Engineer: The target is a bacterial pyruvate synthase, possibly a single domain of it: MSYGNVYVAQVSMGADKNQLLKAVIEAENYPGPSLIIAYAPCISHGLKEGMGRSVANEAQAVACGYWHLYRFNPMLKEGGKNPFSLDSKEPTASFRDFIMGQVRYAAIAKQFPDVAEELFNMTEQNAKERYKSYQRLVENKID

The starting design is a 65-residue minibinder: DELREALPIAIEILKEYGPDVTVRAILKWKGRTFYVIIRRYDDDDDDDYRIYVYDDNGRVRIYRR

Predicted complex (target, then binder):
């Protein structure tokens, strides 16, 4: 919808390498521009635990609903099919545990403890609403 | 030039995740591959991003937004 005639995918090697591979193949076959966006934490800005845990962090980002996996293939519209495919399942892991492992979020909790709880609640709710919006895209498209 | 259609999409996606997300992306267009890193640089405005685009010849273009 907002992506026009650009193939777009969000992927995570740590969470679903097969979905990543599928997105790469589809992007190679797409006759227009394609954009594959990968979540990758940065040690200097992202992880308290260090670089050796980046694959697990990538998996947790999806499992908790912070990052979502999908593919938007505009070529499917030409075949009468829904261009949007949601590849991540409903989150099952703790969103809070994930963001408290991120240096910036942990710093907010220390610097602004009076407002941190509400900010984290809003962040989590926004992620849930984003996933719901993807579910609606799957439901509202052409058979 | 090839980037005019795709980079705004990447920026809009990043805005949904907040200013602290560092994103690595692969952009493919007309047989060329670009590696894109988007980092937020200034905190006053959601539009203050620095975008590094590496082409398949190792050349780097930097965009400010």
């Amino acid at each position: 919808m907002s992506y026009g005639n650009v193939y777009v995918a969000q992927v995570s090697m740590g969470a679903d390498k097969n979905q990543l591979l599928k997105a790469v193949i589809e992007a190679e076959n797409y006759p227009g521009p394609s954009l594959i966006i990968a979540y990758a934490p940065c040690i200097s800005h992202g992880l308290k635990e260090g670089m050796g845990r980046s694959v697990a962090n990538e998996a947790q980002a999806v499992a908790c609903g912070y990052w979502h996996l999908y593919r938007f293939n505009p070529m499917l519209k030409e075949g009468g099919k829904n261009p949007f495919s949601l590849d991540s399942k409903e989150p099952t892991a703790s969103f809070r545990d994930f963001i408290m492992g991120q240096v910036r979020y942990a710093a907010i909790a220390k610097q602004f403890p009076d407002v941190a709880e509400e900010l984290f609640n809003m962040t989590e709710q926004n992620a849930k609403e984003r996933y719901k919006s993807y579910q609606r895209l799957v439901e509202n498209k052409i058979d | 030039d090839e980037l005019r259609e795709a980079l705004p999409i990447a920026i809009e996606i990043l805005k949904e995740y907040g200013p602290d997300v560092t994103v690595r992306a692969i952009l493919k267009w007309k047989g060329r591959t670009f590696y894109v890193i988007i980092r937020r640089y200034d905190d006053d405005d959601d539009d203050d991003y620095r975008i590094y685009v590496y082409d398949d010849n190792g050349r780097v273009r930097i965009y400010r937004r």

Where does it sit?

Analyst: Its first strand pairs with the target's S34 to A38, its helix covers target Y3, V6, V8 and L35, and the connecting loop meets target Y66, W67, R104 and R130. All structures and binding outcomes here are computed predictions, not measurements.

Engineer: What does the first trial, L27K, do?

Analyst: It ranks lower than the start. Binder L27, on the first strand, only grazes target S34, yet lysine leaves no reliable pose. A charge may be unwelcome beside the paired strands.

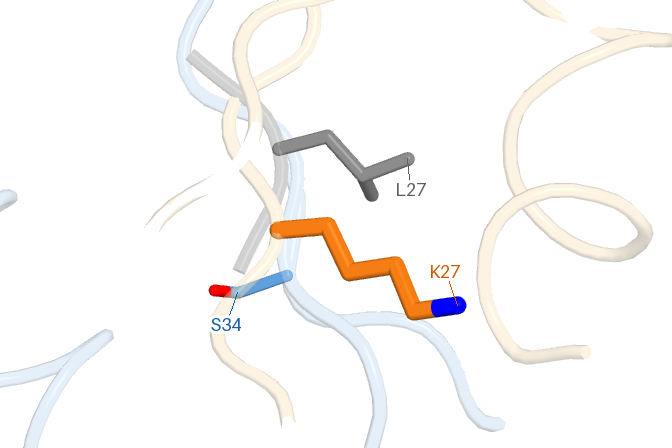
L27K overlaid on the earlier pose near target S34, with the old side chain gray, the new one orange and target residues blue. The close-ups each come from a single predicted structure, whose polar contacts are dashed; the text follows the consensus of the predictions, so the two can differ.

Engineer: And R24K/W29M?

Analyst: The pair is predicted to diminish binding. On the same strand, binder R24 bonds backbone to backbone with target A38 and touches A40, while binder W29 covers target G32 and P33. Smaller side chains may pack less well, but the variant's placement is uncertain.

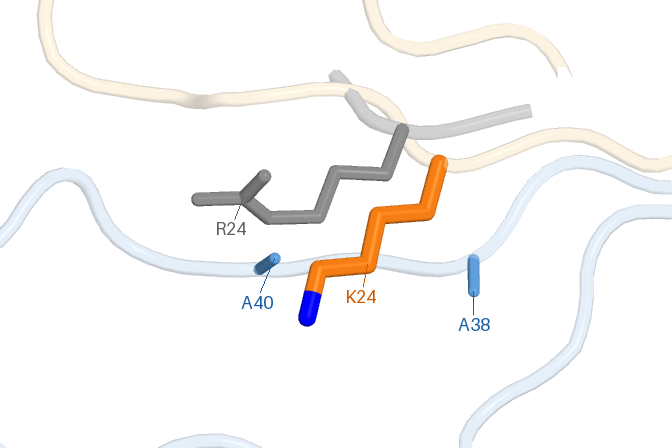
R24K beside target A38 and A40.

Engineer: What about E5D/Y17F/L27Y?

Analyst: It ranks lower, without a dependable pose. Phenylalanine lacks the hydroxyl of binder loop residue Y17, which hydrogen-bonds to target Q10 and H68. That could matter, but the shorter acid in the helix and bulkier ring on the strand are also suspects.

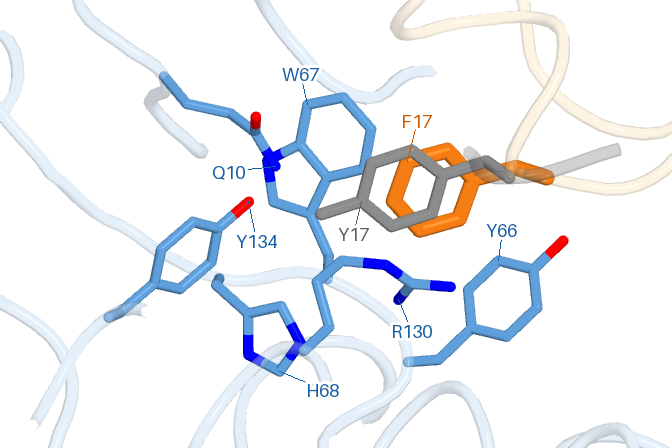
Y17F among target Q10, Y66, W67, H68, R130 and Y134.

Engineer: Next is E16K/K28L.

Analyst: The ranking is about level, so the start remains the running best. The binder gives up salt bridges to target R130 and E28 but keeps both backbone bonds. Its K16 now rests against target R130, and its L28 against target A27 and S34, perhaps compensating.

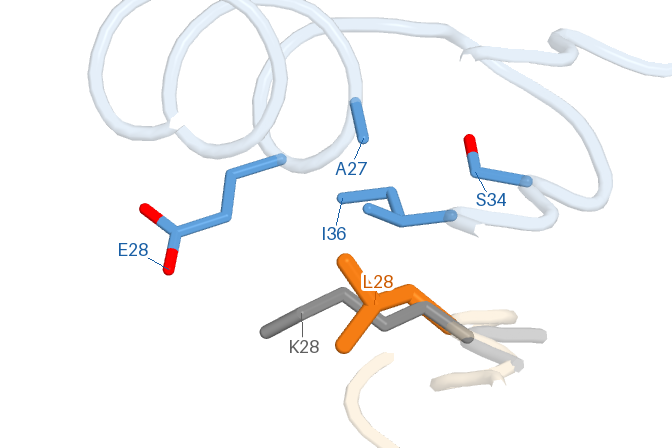
K28L with target A27, E28, S34 and I36.

Engineer: How does P19A/L27T/R39Q fare?

Analyst: It is predicted to diminish binding sharply, and no trustworthy pose emerges. These loop and strand positions hardly touch the target beforehand, so their contacts don't explain the drop.

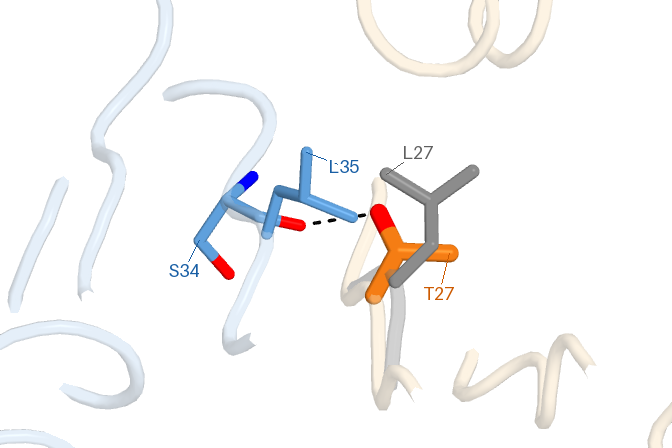
L27T near target S34 and L35.

Engineer: And E16Q/V21I?

Analyst: This ranks higher and becomes the running best. Binder Q16, in the helix, trades its salt bridge with target R130 for packing and keeps the backbone bond. On the strand, V21 only brushes target Y66, whereas I21 reaches target Y39 and W67. Extra hydrocarbon plausibly suits those rings, though neither change is tested alone.

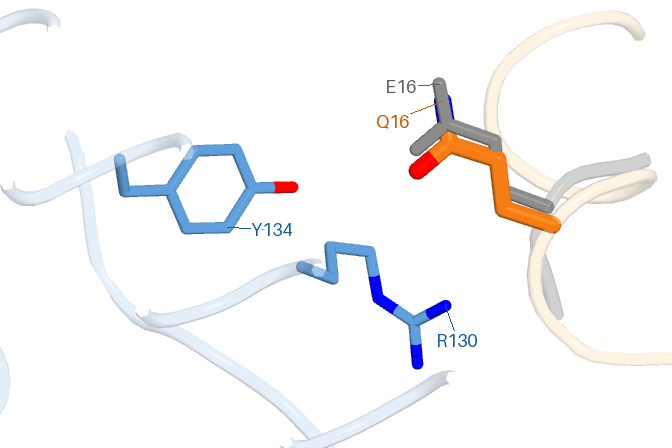
E16Q beside target R130 and Y134.

Engineer: What happens with L27I on that design?

Analyst: It is predicted to boost binding greatly and is carried forward. Where leucine skims target S34, isoleucine packs against target L35. Binder E5 and V23 also gain contacts with target P33 and A38. A branch near the backbone suits strands, but threonine has one too, so nonpolar shape probably matters as well.

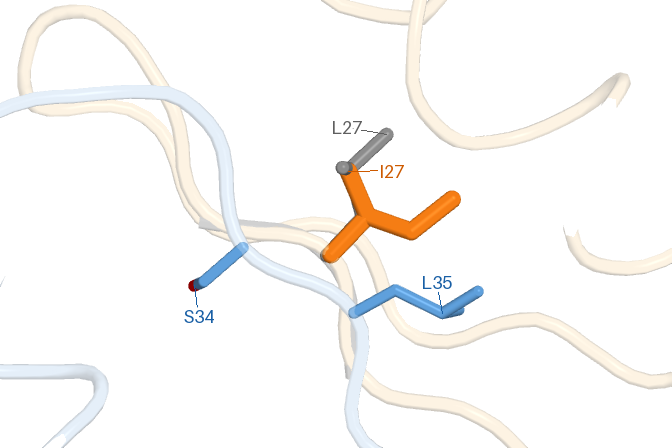
L27I with target S34 and L35.

Engineer: Then G18N/P19D/R39H?

Analyst: It ranks higher, giving a new running best. Binder P19 simply leans on target Y105, while D19 hydrogen-bonds to both target Y66 and Y105, whose hydroxyls suit a carboxylate. Binder H39, on the second strand, firms up a faint contact with target I43, and binder N18 makes only glancing contacts. Binder Y17 loses its bond to target Q10. The three changes share the credit.

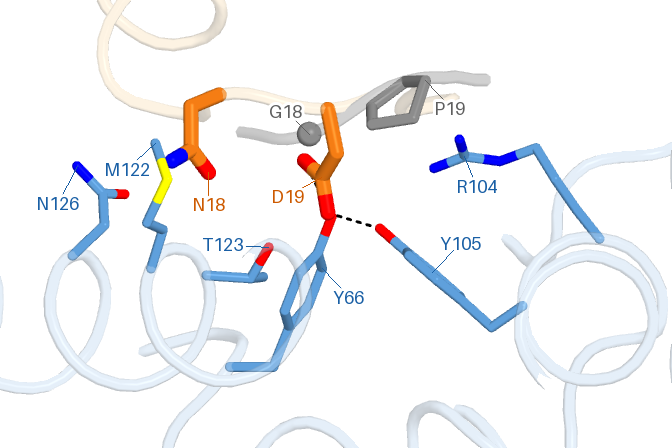
P19D and G18N among target Y66, R104, Y105, M122, T123 and N126.

Engineer: What does Y17W/I26V do?

Analyst: It ranks far lower. Binder W17 keeps the packing on target Y66, W67 and R130 and adds a bond to Y66's backbone, while binder V26 still pairs with target I36. Binder I9 and I21 lose contacts with target V8 and Y66, so the larger ring may unsettle its neighbours.

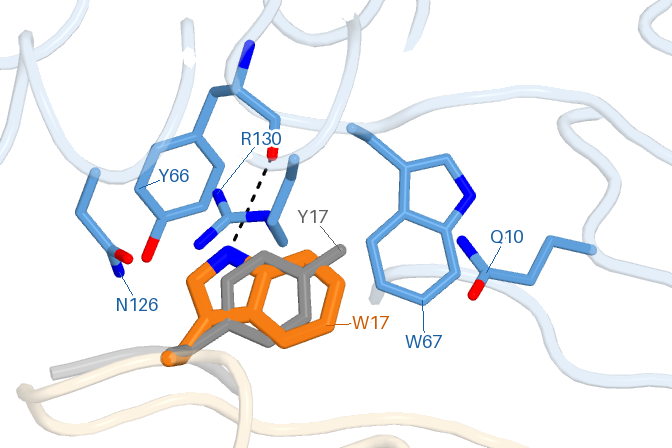
Y17W among target Q10, Y66, W67, N126 and R130.

Engineer: And N18Y/I21R?

Analyst: Predicted binding is greatly diminished. Binder I21 nestles among target Y39, Y66 and W67, but arginine abandons that packing and brings positive charge near target R104, a likely repulsion. Binder Y18 scarcely reaches the target.

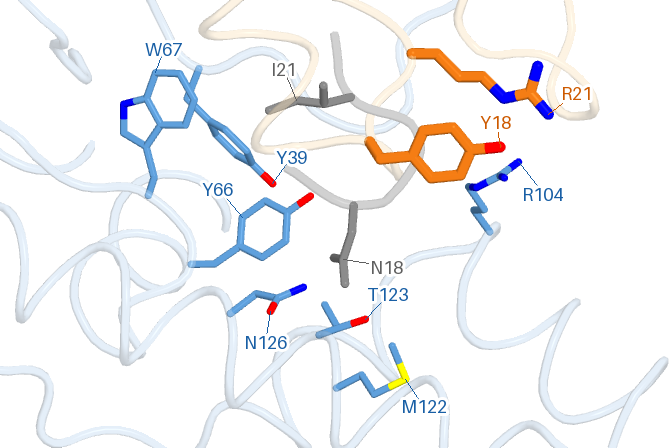
I21R and N18Y near target Y39, Y66, W67, R104, M122, T123 and N126.

Engineer: How about A10S/A25D?

Analyst: That ranks much lower, with no credible pose. The binder's helix A10 and strand A25 lie against target L35 and I37. Burying a hydroxyl and a charge against those greasy side chains is probably costly.

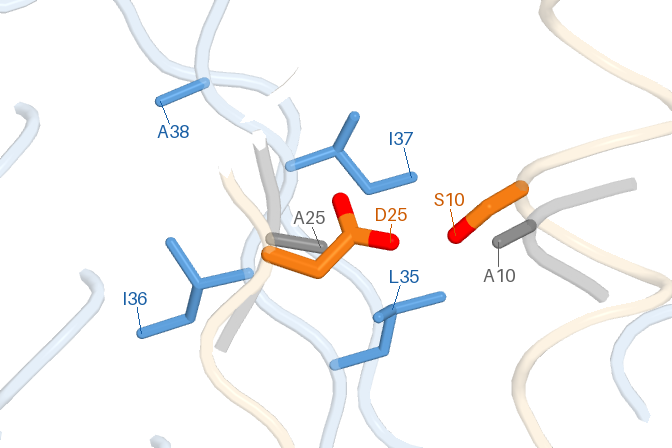
A25D and A10S beside target L35, I36, I37 and A38.

Engineer: What comes of A6I/Y17E/D19I?

Analyst: It ranks far lower, and the binder shifts. Its E17 leaves target Y66 and W67 to bond with target Y3 and Y134. Its I19 gives up the tyrosine hydrogen bonds and lands on target Q10, I37 and W67, while its I6 meets target P33. The new contacts apparently cannot replace the loop's former grip.

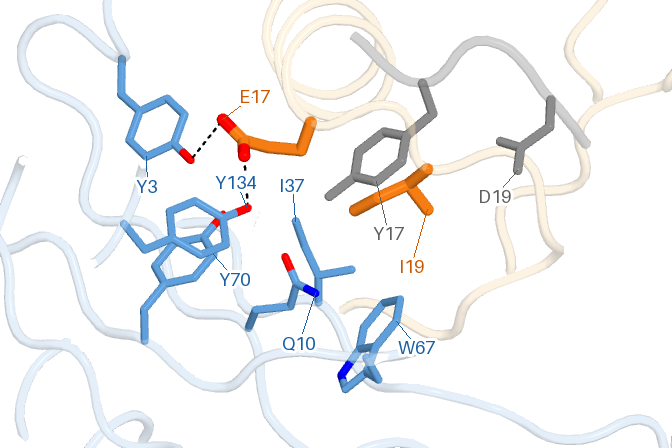
Y17E and D19I, with the old binder overlaid on the new pose, near target Y3, Q10, I37, W67, Y70 and Y134.

Engineer: And I9L/T22L/A25I?

Analyst: These are predicted to diminish binding substantially. Binder L9 misses target V8, which isoleucine reaches. Binder L22 keeps its backbone bond to target A40 but loses the packing there. Binder I25 adds target L35 to I37, yet the salt bridge from binder D20 to target R104 disappears. Extra bulk may disturb a close fit.

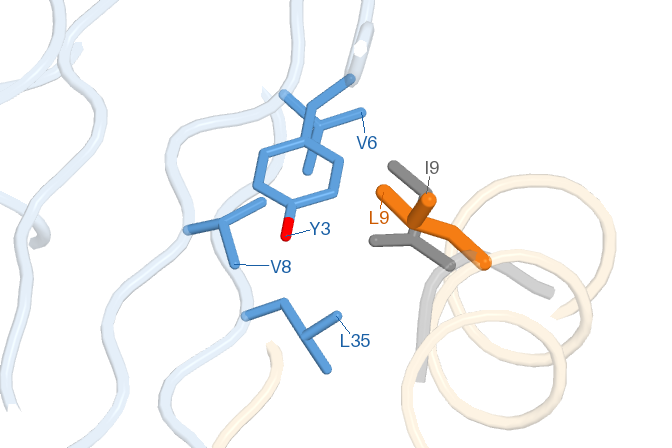
I9L against target Y3, V6, V8 and L35.

Engineer: Where does E5Q/K28R land?

Analyst: About even with the running best, which stays. Binder Q5 touches target P33 as glutamate does. Binder R28 replaces the salt bridge to target E28 with packing and keeps its backbone bond to target S34, again suggesting that bridge is dispensable.

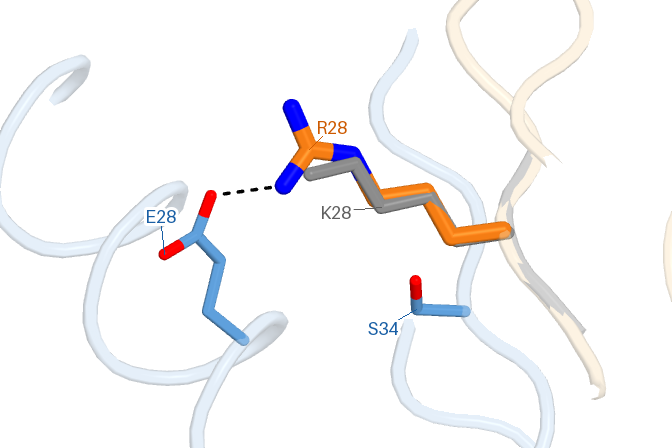
K28R beside target E28 and S34.

Engineer: What about A6G/I26A?

Analyst: It ranks lower. Binder position 6 barely meets the target either way, and binder A26 retains the backbone bond to target I36. The contacts explain little, though glycine may loosen the helix and alanine the strand.

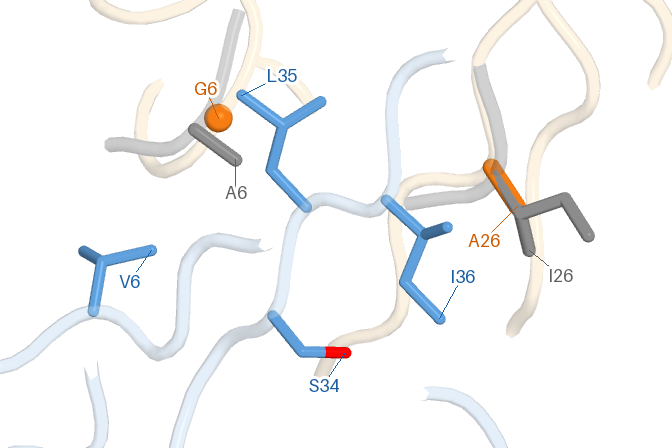
I26A and A6G near target V6, S34, L35 and I36.

Engineer: And E5R?

Analyst: The charge reversal is predicted to diminish binding. Both side chains rest on target P33, so the contacts offer no clear reason.

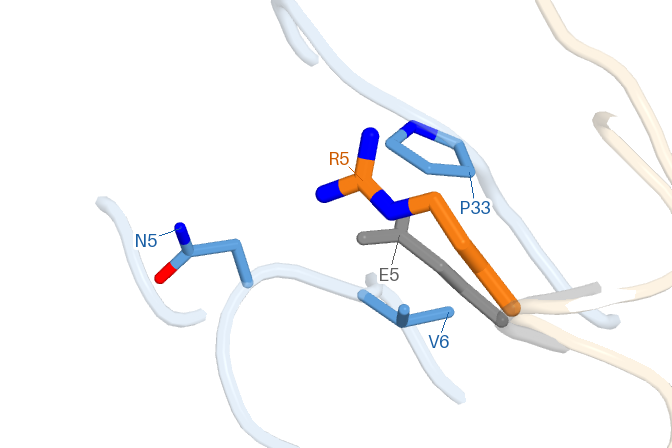
E5R near target N5, V6 and P33.

Engineer: How does I9H/I13D do?

Analyst: It ranks far lower and has no reliable pose. Binder I9 lies against target Y3, V6, V8 and L35, and binder I13 against target Y3. Polar replacements likely spoil this hydrophobic face of the helix.

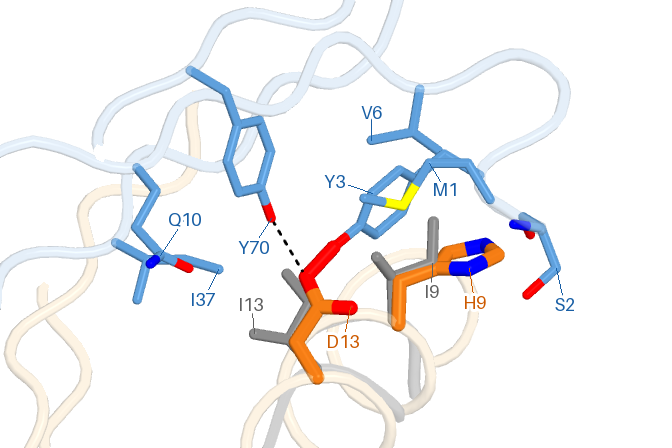
I13D and I9H near target M1, S2, Y3, V6, Q10, I37 and Y70.

Engineer: Which design is best overall?

Analyst: The one carrying E16Q/G18N/P19D/V21I/L27I/R39H. It ranks far higher than the start, with a confidently predicted interface: DELREALPIAIEILKQYNDDITVRAIIKWKGRTFYVIIHRYDDDDDDDYRIYVYDDNGRVRIYRR

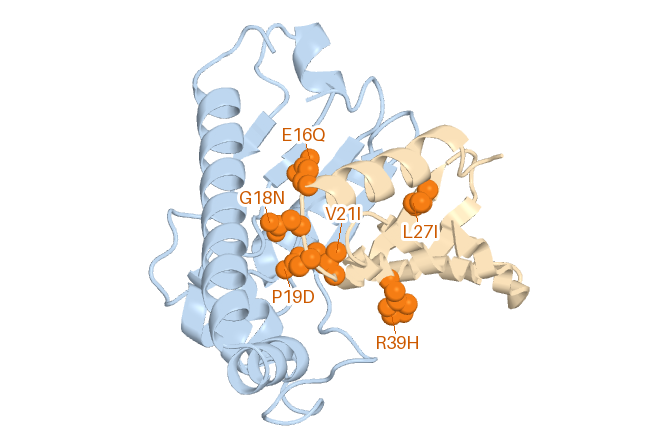
The final complex, with the target pale blue, the binder pale orange and side chains that differ from the start as orange spheres.

Engineer: So what does this target want from a binder?

Analyst: The predictions favor a strand whose positions 22, 24, 26 and 28 pair with the backbone of target A40, A38, I36 and S34. Between them, they favor nonpolar side chains: binder I21 against the target's aromatic rings, V23 and a small A25 on target I37, and I27 on target L35, the clearest single gain. Binder I9, A10 and I13 extend that hydrophobic face.

In the loop, they favor binder Y17 against target Y66 and W67, D19 bonding to target Y66 and Y105, and D20 facing target R104. Binder positions 16 and 28 seem not to need salt bridges. The designs that rank lower argue against polar or charged groups on the hydrophobic face, positive charge near target R104, arginine at binder position 5 and replacing binder Y17, though most of that evidence comes from combined changes.